# Side-chain changes in a nanobody against Protein sleepless

Target, Protein sleepless from Meganyctiphanes norvegica: MKLLLTAVALAALIHQCTSQRGVKCYRCCNDLSTCPNEPLDPDCGNPHYSNPDYLYSRFNWDYCVTQVFTDGYNEGTVYRDSNVGFRNTDDDCNVWDGGVSCYCHEDACNTNLCEHCLT

Starting nanobody (VHH): QVQLVESGGGLVQAGGSLTLSCVASGRPRGLAIQGWFRQAPGKEREFVAAIDSPEGLTNYADSVKGRFTISRDDAKNTVYLQMNSLKPEETAVYYCAASYLIIDYSDAEDYSYWGQGTQVTVSS

Modelled complex:
């Protein structure tokens, strides 16, 4: 077996190429003051968000995020984006003093308001 | 809406230690990520360390792992950078940064709030 192009070797090369592609995620925010550098969509706070103009694909994105500000000066702001790196929770939810955030790992999955994290 | 003020910089011998502090004021409640960056003369600003509020996770640049420690005191709205075993190449202006958003912690362009920086000089 002298060929590097065996089915196993080819599968490894394809895996390297596909692992550099990230998930597609919605990227928006409904409030300029909280999110001055993010694409503004007043509808970003809608449940079942699906605006295709805000669906983005980039290399090295590992997951999609929704962040809902439930309290304080930023209350009512919703932020959706992609992100990289490690999240250390198996539940795909965080509830913290700024609000709630939730994560998902499939294309176009960040469409909710993290309601499942608050029940 | 958040003001960040660094302190604790100065001159130190190689192999020495310093602790940097970053005090947040204004509206610091709800910050999701706080981090430290540094910029040496003629170089781009580079990531050093970050801590997040949702999970309390810490992240470090490879060049400082094991020598630097980031921590947070919520009662004081202060983030610390403990720097041990300092090297001359770590001479830089160190900046504190923060965001309300769950951003890429290592990307300086994603942070919304910045301190004015504190100089650290490591003599050989």
């Amino acid at each position: 077996m002298k060929l590097l192009l065996t089915a196993v070797a080819l599968a490894a090369l394809i895996h390297q190429c596909t692992s550099q592609r990230g998930v597609k995620c919605y990227r928006c925010c409904n409030d300029l003051s909280t999110c001055p550098n993010e694409p503004l969509d007043p509808d970003c706070g809608n449940p079942h968000y699906s605006n295709p103009d805000y669906l983005y694909s980039r290399f090295n994105w590992d997951y999609c995020v929704t962040q809902v500000f439930t309290d304080g000066y930023n209350e009512g702001t919703v932020y959706r984006d992609s992100n990289v790196g490690f999240r250390n929770t198996d539940d795909d939810c965080n509830v913290w003093d700024g609000g709630v955030s939730c994560y998902c790992h499939e294309d176009a999955c960040n469409t909710n308001l993290c309601e499942h994290c608050l029940t | 809406q958040v003001q960040l003020v660094e302190s604790g910089g100065g001159l130190v011998q190689a192999g020495g230690s310093l602790t940097l502090s970053c005090v947040a004021s204004g509206r610091p409640r709800g910050l999701a990520i706080q981090g430290w960056f540094r910029q040496a003369p003629g170089k781009e600003r580079e990531f050093v360390a970050a801590i997040d509020s949702p999970e309390g996770l810490t992240n470090y640049a490879d060049s400082v792992k094991g020598r630097f420690t980031i921590s947070r005191d919520d009662a004081k709205n202060t983030v610390y950078l403990q720097m041990n075993s300092l090297k001359p190449e770590e001479t830089a202006v160190y900046y504190c940064a923060a965001s309300y958003l769950i951003i890429d912690y290592s990307d300086a362009e994603d942070y919304s709030y910045w301190g004015q920086g504190t100089q650290v000089t490591v003599s050989s």

The site comprised target strands and neighbouring loops. The binder's CDR3 backbone hydrogen-bonded to target Gln67 and Asn83, while its Leu101 lay against target Cys35, Phe69 and Tyr79. CDR2 met target Arg87, Asn94 and Trp96, and CDR1 reached target Asp71 and Tyr73.

All structures were predicted, and the binding outcomes were computed from them rather than measured. Each candidate was made from, and compared with, the best design so far, called the incumbent. Numbering is sequential along each chain and follows no antibody scheme.

## Asp52Thr

Carrying Asp52Thr, the nanobody was predicted to bind more weakly than the starting design. In CDR2, Asp52 had formed a salt bridge with target Arg87, whereas threonine rested against target Phe86. Binder Glu55 also lost its bridge to Arg87, suggesting that the new contacts could not replace charge pairing.

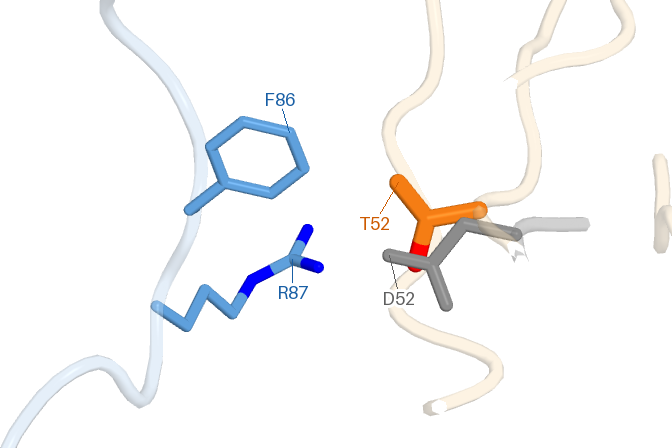
Asp52Thr beside target Phe86 and Arg87, with the old side chain gray, the new one orange and target residues blue. These views use one predicted model apiece and draw its polar contacts as dashes; the text follows the consensus of the predictions, so the two can differ.

## Leu31Gln

Following Leu31Gln, the complex showed greatly impaired predicted binding. This CDR1 leucine had only grazed target Trp96, yet the candidate could not be placed reliably. So light a contact did not explain the loss.

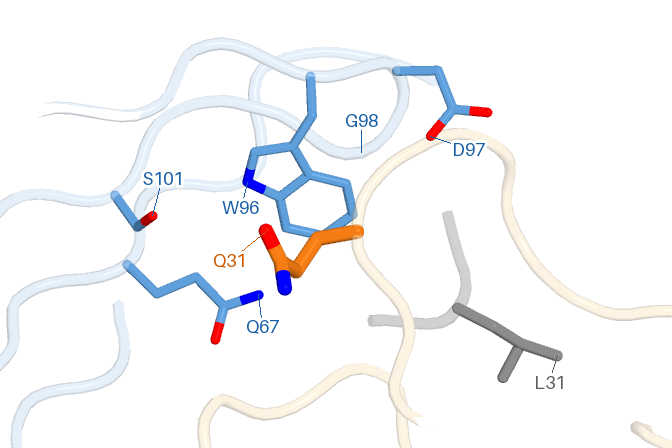
Leu31Gln laid onto the earlier pose, near target Trp96, Asp97 and Gly98.

## Leu31Val/Asp52Glu/Leu101Met

For Leu31Val/Asp52Glu/Leu101Met, computed affinity was far lower than the incumbent's. Val31 still grazed target Trp96, and Glu52 kept the bridge to target Arg87, although binder Glu55 lost its own. In CDR3, Met101 retained target Cys35 and Tyr79 but gave up Phe69. These conservative changes may have disturbed the fit, but none was isolated.

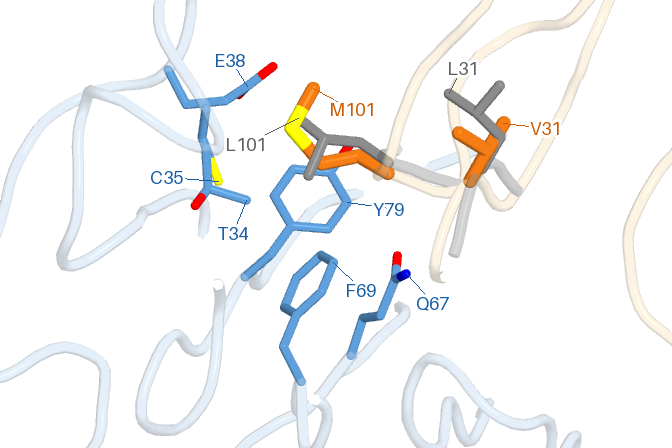
Leu101Met and Leu31Val, with target Cys35, Phe69 and Tyr79.

## Leu57Phe/Tyr100Val/Ile103Asp

With Leu57Phe/Tyr100Val/Ile103Asp, the nanobody was expected to be a much weaker binder. Phe57 in CDR2 gained packing against target Phe86 and Arg87, and Val100 preserved the tyrosine's contacts. Asp103 hydrogen-bonded to target Tyr79 but lost the backbone bond to Asn83 and sat near target Glu38 and Asp81. Repulsion from this acidic patch plausibly contributed.

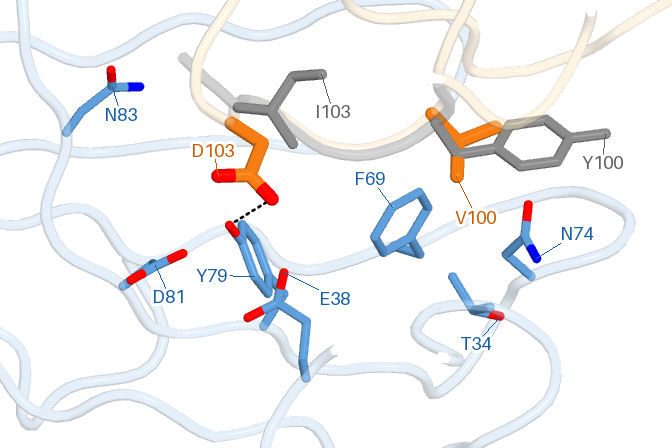
Tyr100Val and Ile103Asp, with target Glu38, Phe69, Tyr79, Asp81 and Asn83.

## Ile102Val

After Ile102Val, modelled binding was severely impaired. Ile102 had packed against target Gln67 while its backbone bonded to Gln67 and Asn83; with valine, no dependable arrangement emerged. Valine is only one carbon smaller, so the site may require close filling at this CDR3 position.

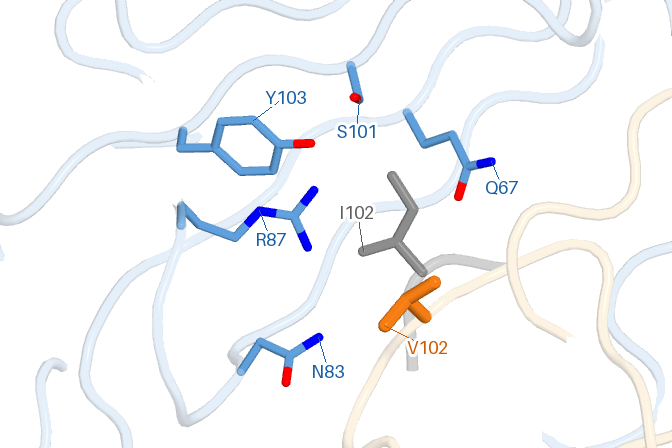
Ile102Val laid onto the earlier pose, near target Gln67, Asn83 and Tyr103.

## Gly30Ala/Pro54Leu/Ile102Arg

Candidate Gly30Ala/Pro54Leu/Ile102Arg had far lower predicted affinity, and its placement was uncertain. Gly30 had skimmed the target loop around Asp97, and Pro54 had rested on target Asn94 and Trp96. Putting a long, charged arginine where Ile102 met the strands was a plausible cause, though the other changes could have contributed.

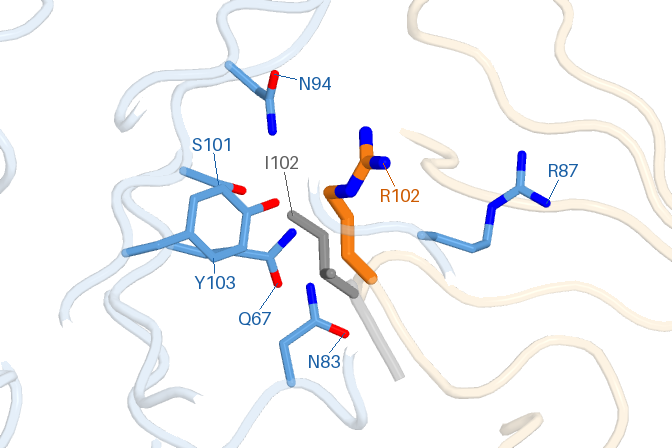
Ile102Arg, with target Gln67, Asn83, Arg87 and Tyr103.

## Leu101Asn

Carrying Leu101Asn, the nanobody was predicted to bind much more weakly. Leucine had occupied the patch formed by target Cys35, Phe69 and Tyr79, and the candidate found no convincing position. A small polar amide probably suited this largely nonpolar surface poorly.

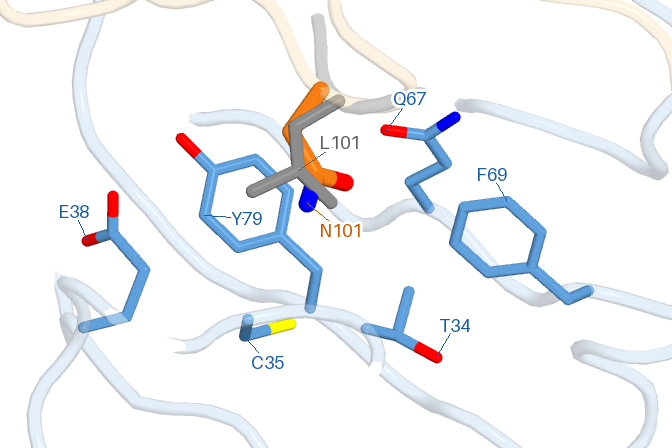
Leu101Asn laid onto the earlier pose, near target Cys35, Phe69 and Tyr79.

## Leu31Phe/Tyr100Phe/Ile103Met

Following Leu31Phe/Tyr100Phe/Ile103Met, computed binding was impaired. Phe31 remained at the fringe of target Trp96, while Phe100 kept the tyrosine's contacts and added target Tyr73 and Asn74. Met103 lost the backbone hydrogen bond to target Asn83, which may have outweighed the added packing.

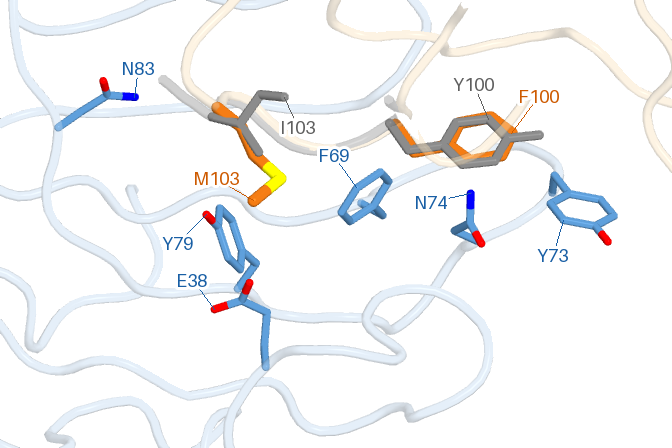
Tyr100Phe and Ile103Met, with target Phe69, Tyr73, Asn74 and Asn83.

## Ile103Thr

For Ile103Thr, predicted affinity was similar, and the starting design remained the incumbent. Threonine preserved the backbone bond to target Asn83. Like isoleucine, and unlike aspartate or methionine, it branches at the beta carbon, which may help hold the backbone extended for that bond.

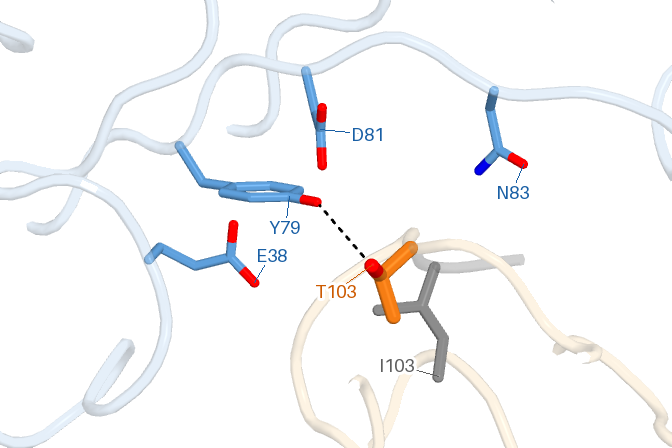
Ile103Thr, with target Glu38, Tyr79, Asp81 and Asn83.

## Gly30Ser

With Gly30Ser, the nanobody was expected to bind more strongly, and it became the incumbent. Glycine had only brushed target Trp96, Asp97 and Gly98, whereas serine packed against and hydrogen-bonded to target Asp71. A small hydroxyl side chain apparently suited this carboxylate, even though binder Arg29 lost its bridge to it. Binder Leu57 also gained contact with target Arg87.

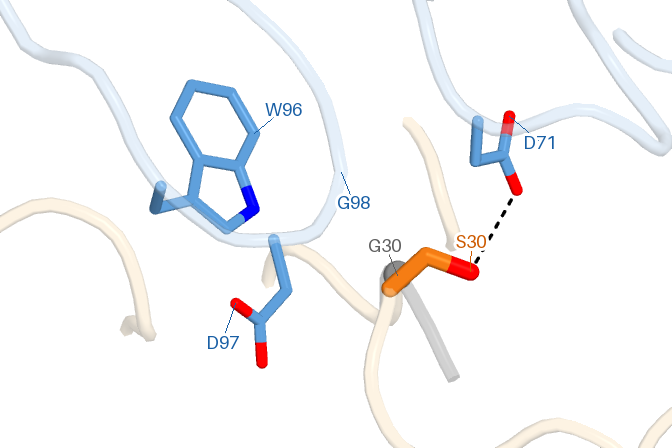
Gly30Ser, with target Asp71, Trp96, Asp97 and Gly98.

## Ile103Gly

After Ile103Gly, the complex showed sharply impaired predicted binding against the new incumbent. The backbone bond to target Asn83 disappeared, as did the bridge from binder Asp52 to target Arg87, despite new packing around target Phe86. Flexible glycine may have loosened CDR3, consistent with a preference for beta branching here.

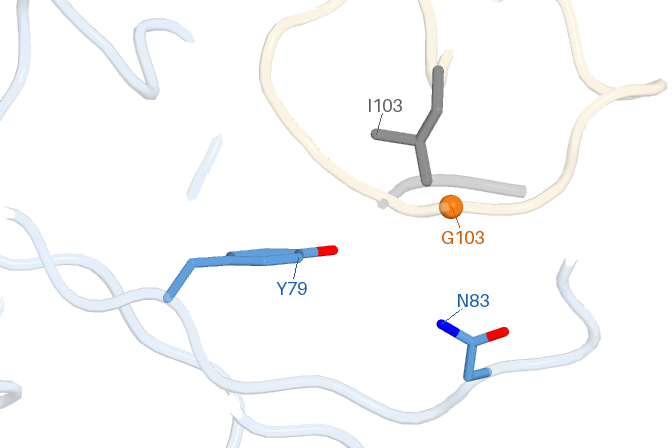
Ile103Gly, with target Tyr79 and Asn83.

## Arg29Tyr/Ser30His/Leu57Tyr

Candidate Arg29Tyr/Ser30His/Leu57Tyr had lower computed affinity. In the incumbent, Arg29 paired with target Asp97; tyrosine made no lasting contact. His30 left target Asp71 for Trp96, Asp97 and Gly98, while Tyr57 stayed against target Arg87. The lost CDR1 interactions, along with reduced packing by binder Pro54 and Glu55, could explain the decline.

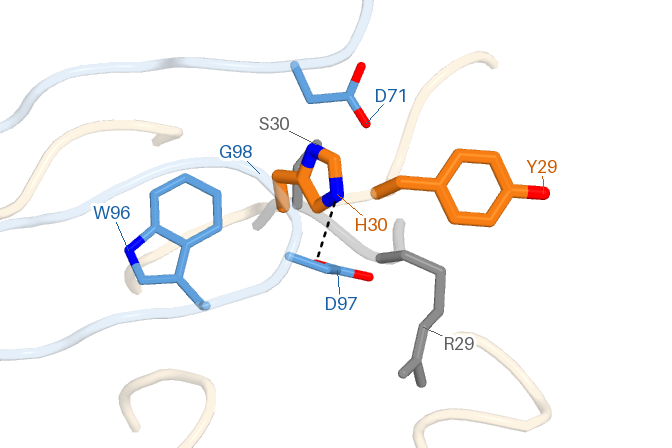
Ser30His and Arg29Tyr, with target Asp71, Trp96 and Asp97.

## Asp104Tyr

Carrying Asp104Tyr, the nanobody was predicted to be a stronger binder, and the change was kept alongside Ser30. In the incumbent, this CDR3 aspartate had made only glancing contact with target Trp61, Asn83 and Val84. Tyrosine settled against Trp61 and Val84, its ring probably covering these nonpolar groups better than a short carboxylate could.

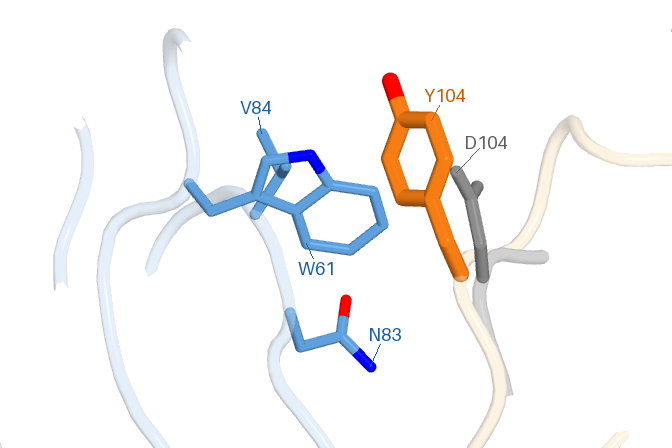
Asp104Tyr, with target Trp61, Asn83 and Val84.

## Tyr100Leu/Asp110Arg/Ser112Ile

Following Tyr100Leu/Asp110Arg/Ser112Ile, modelled binding improved, and all three CDR3 changes entered the incumbent. Leu100 retained target Gln67 and Phe69 and added Thr34. Ile112 lay against target Pro36, which serine had scarcely reached.

Asp110 had sat near the like-charged target Glu38. Arginine instead formed salt bridges with target Glu38 and Asp81 and hydrogen-bonded to Tyr79, although it also approached the target's Arg27. Charge matching and added packing may both have helped, but their shares could not be separated.

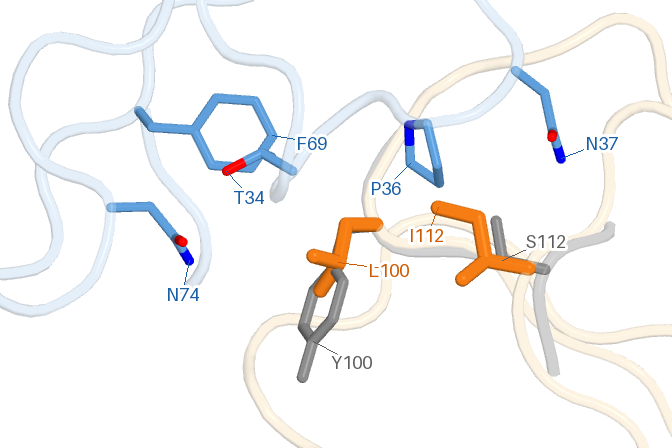
Tyr100Leu and Ser112Ile, with target Thr34, Pro36 and Phe69.

## Glu55Gly/Ile102Leu/Tyr104His

For Glu55Gly/Ile102Leu/Tyr104His, predicted affinity was lower than the incumbent's. Gly55 gave up packing against target Arg87 and a hydrogen bond to the Asn88 backbone. Leu102 kept its backbone bonds but no longer packed against target Val65 and Gln67, while His104 retained target Trp61 and Val84. The contacts pointed to binder positions 55 and 102 without isolating either.

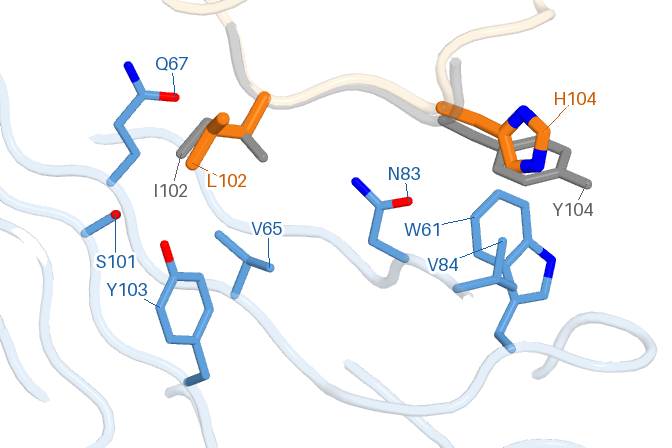
Ile102Leu and Tyr104His, with target Trp61, Val65, Gln67 and Val84.

## Arg27Gly/Ile102Thr/Arg110Asn

With Arg27Gly/Ile102Thr/Arg110Asn, the nanobody was expected to bind far more weakly. Removing binder Arg27 cost a salt bridge to target Asp71 and packing against Tyr73, and Asn110 no longer engaged the acidic patch. Thr102 kept the backbone bonds but exchanged packing against target Val65 and Gln67 for hydrogen bonds to target Gln67 and Ser101 and contact with target Tyr103. These gains apparently did not offset the combined losses, which included the bridge from binder Asp52 to target Arg87.

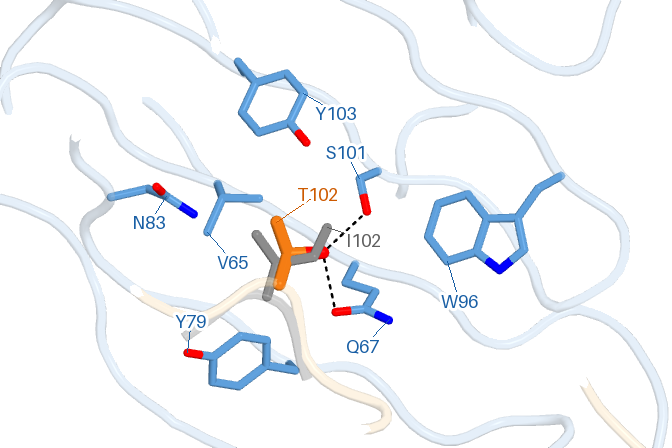
Ile102Thr, with target Val65, Gln67, Ser101 and Tyr103.

## The resulting design and the target's preferences

The best design carried Gly30Ser/Tyr100Leu/Asp104Tyr/Asp110Arg/Ser112Ile. It was predicted to bind far better than the start, with a confidently modelled interface.

Final sequence: QVQLVESGGGLVQAGGSLTLSCVASGRPRSLAIQGWFRQAPGKEREFVAAIDSPEGLTNYADSVKGRFTISRDDAKNTVYLQMNSLKPEETAVYYCAASLLIIYYSDAERYIYWGQGTQVTVSS

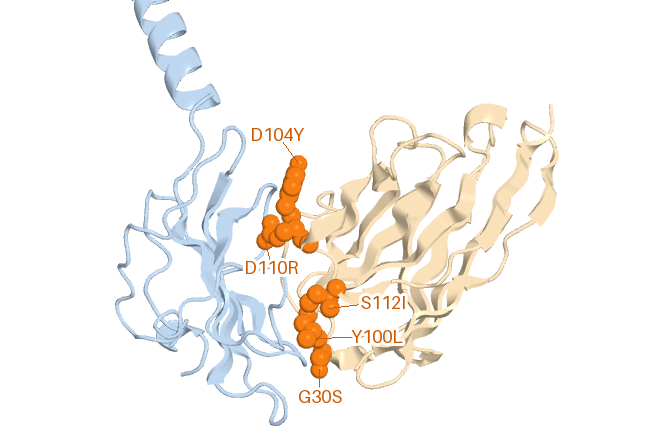
The final complex, with the target pale blue, the binder pale orange and side chains that differ from the start as orange spheres.

The predictions favored an interface built on binder positions 100 to 103, whose backbone bonded to target Gln67 and Asn83. They preferred leucine at 101 against the nonpolar patch, isoleucine at 102, and beta-branched isoleucine or threonine at 103. Tyrosine at 104 extended the packing to target Trp61 and Val84. Leu100, Arg110 and Ile112 were favored as a group, placing a positive charge by target Glu38 and Asp81 and aliphatic side chains by Thr34 and Pro36.

Around this core, the predictions favored serine at binder position 30 for target Asp71 and aspartate at 52 for target Arg87. Support for keeping binder Arg27, Arg29 and Glu55 came only from combined changes. The predictions argued against shrinking Ile102, putting a polar amide at 101 or the lightly contacting 31, and placing glycine or, less certainly, a negative charge at 103.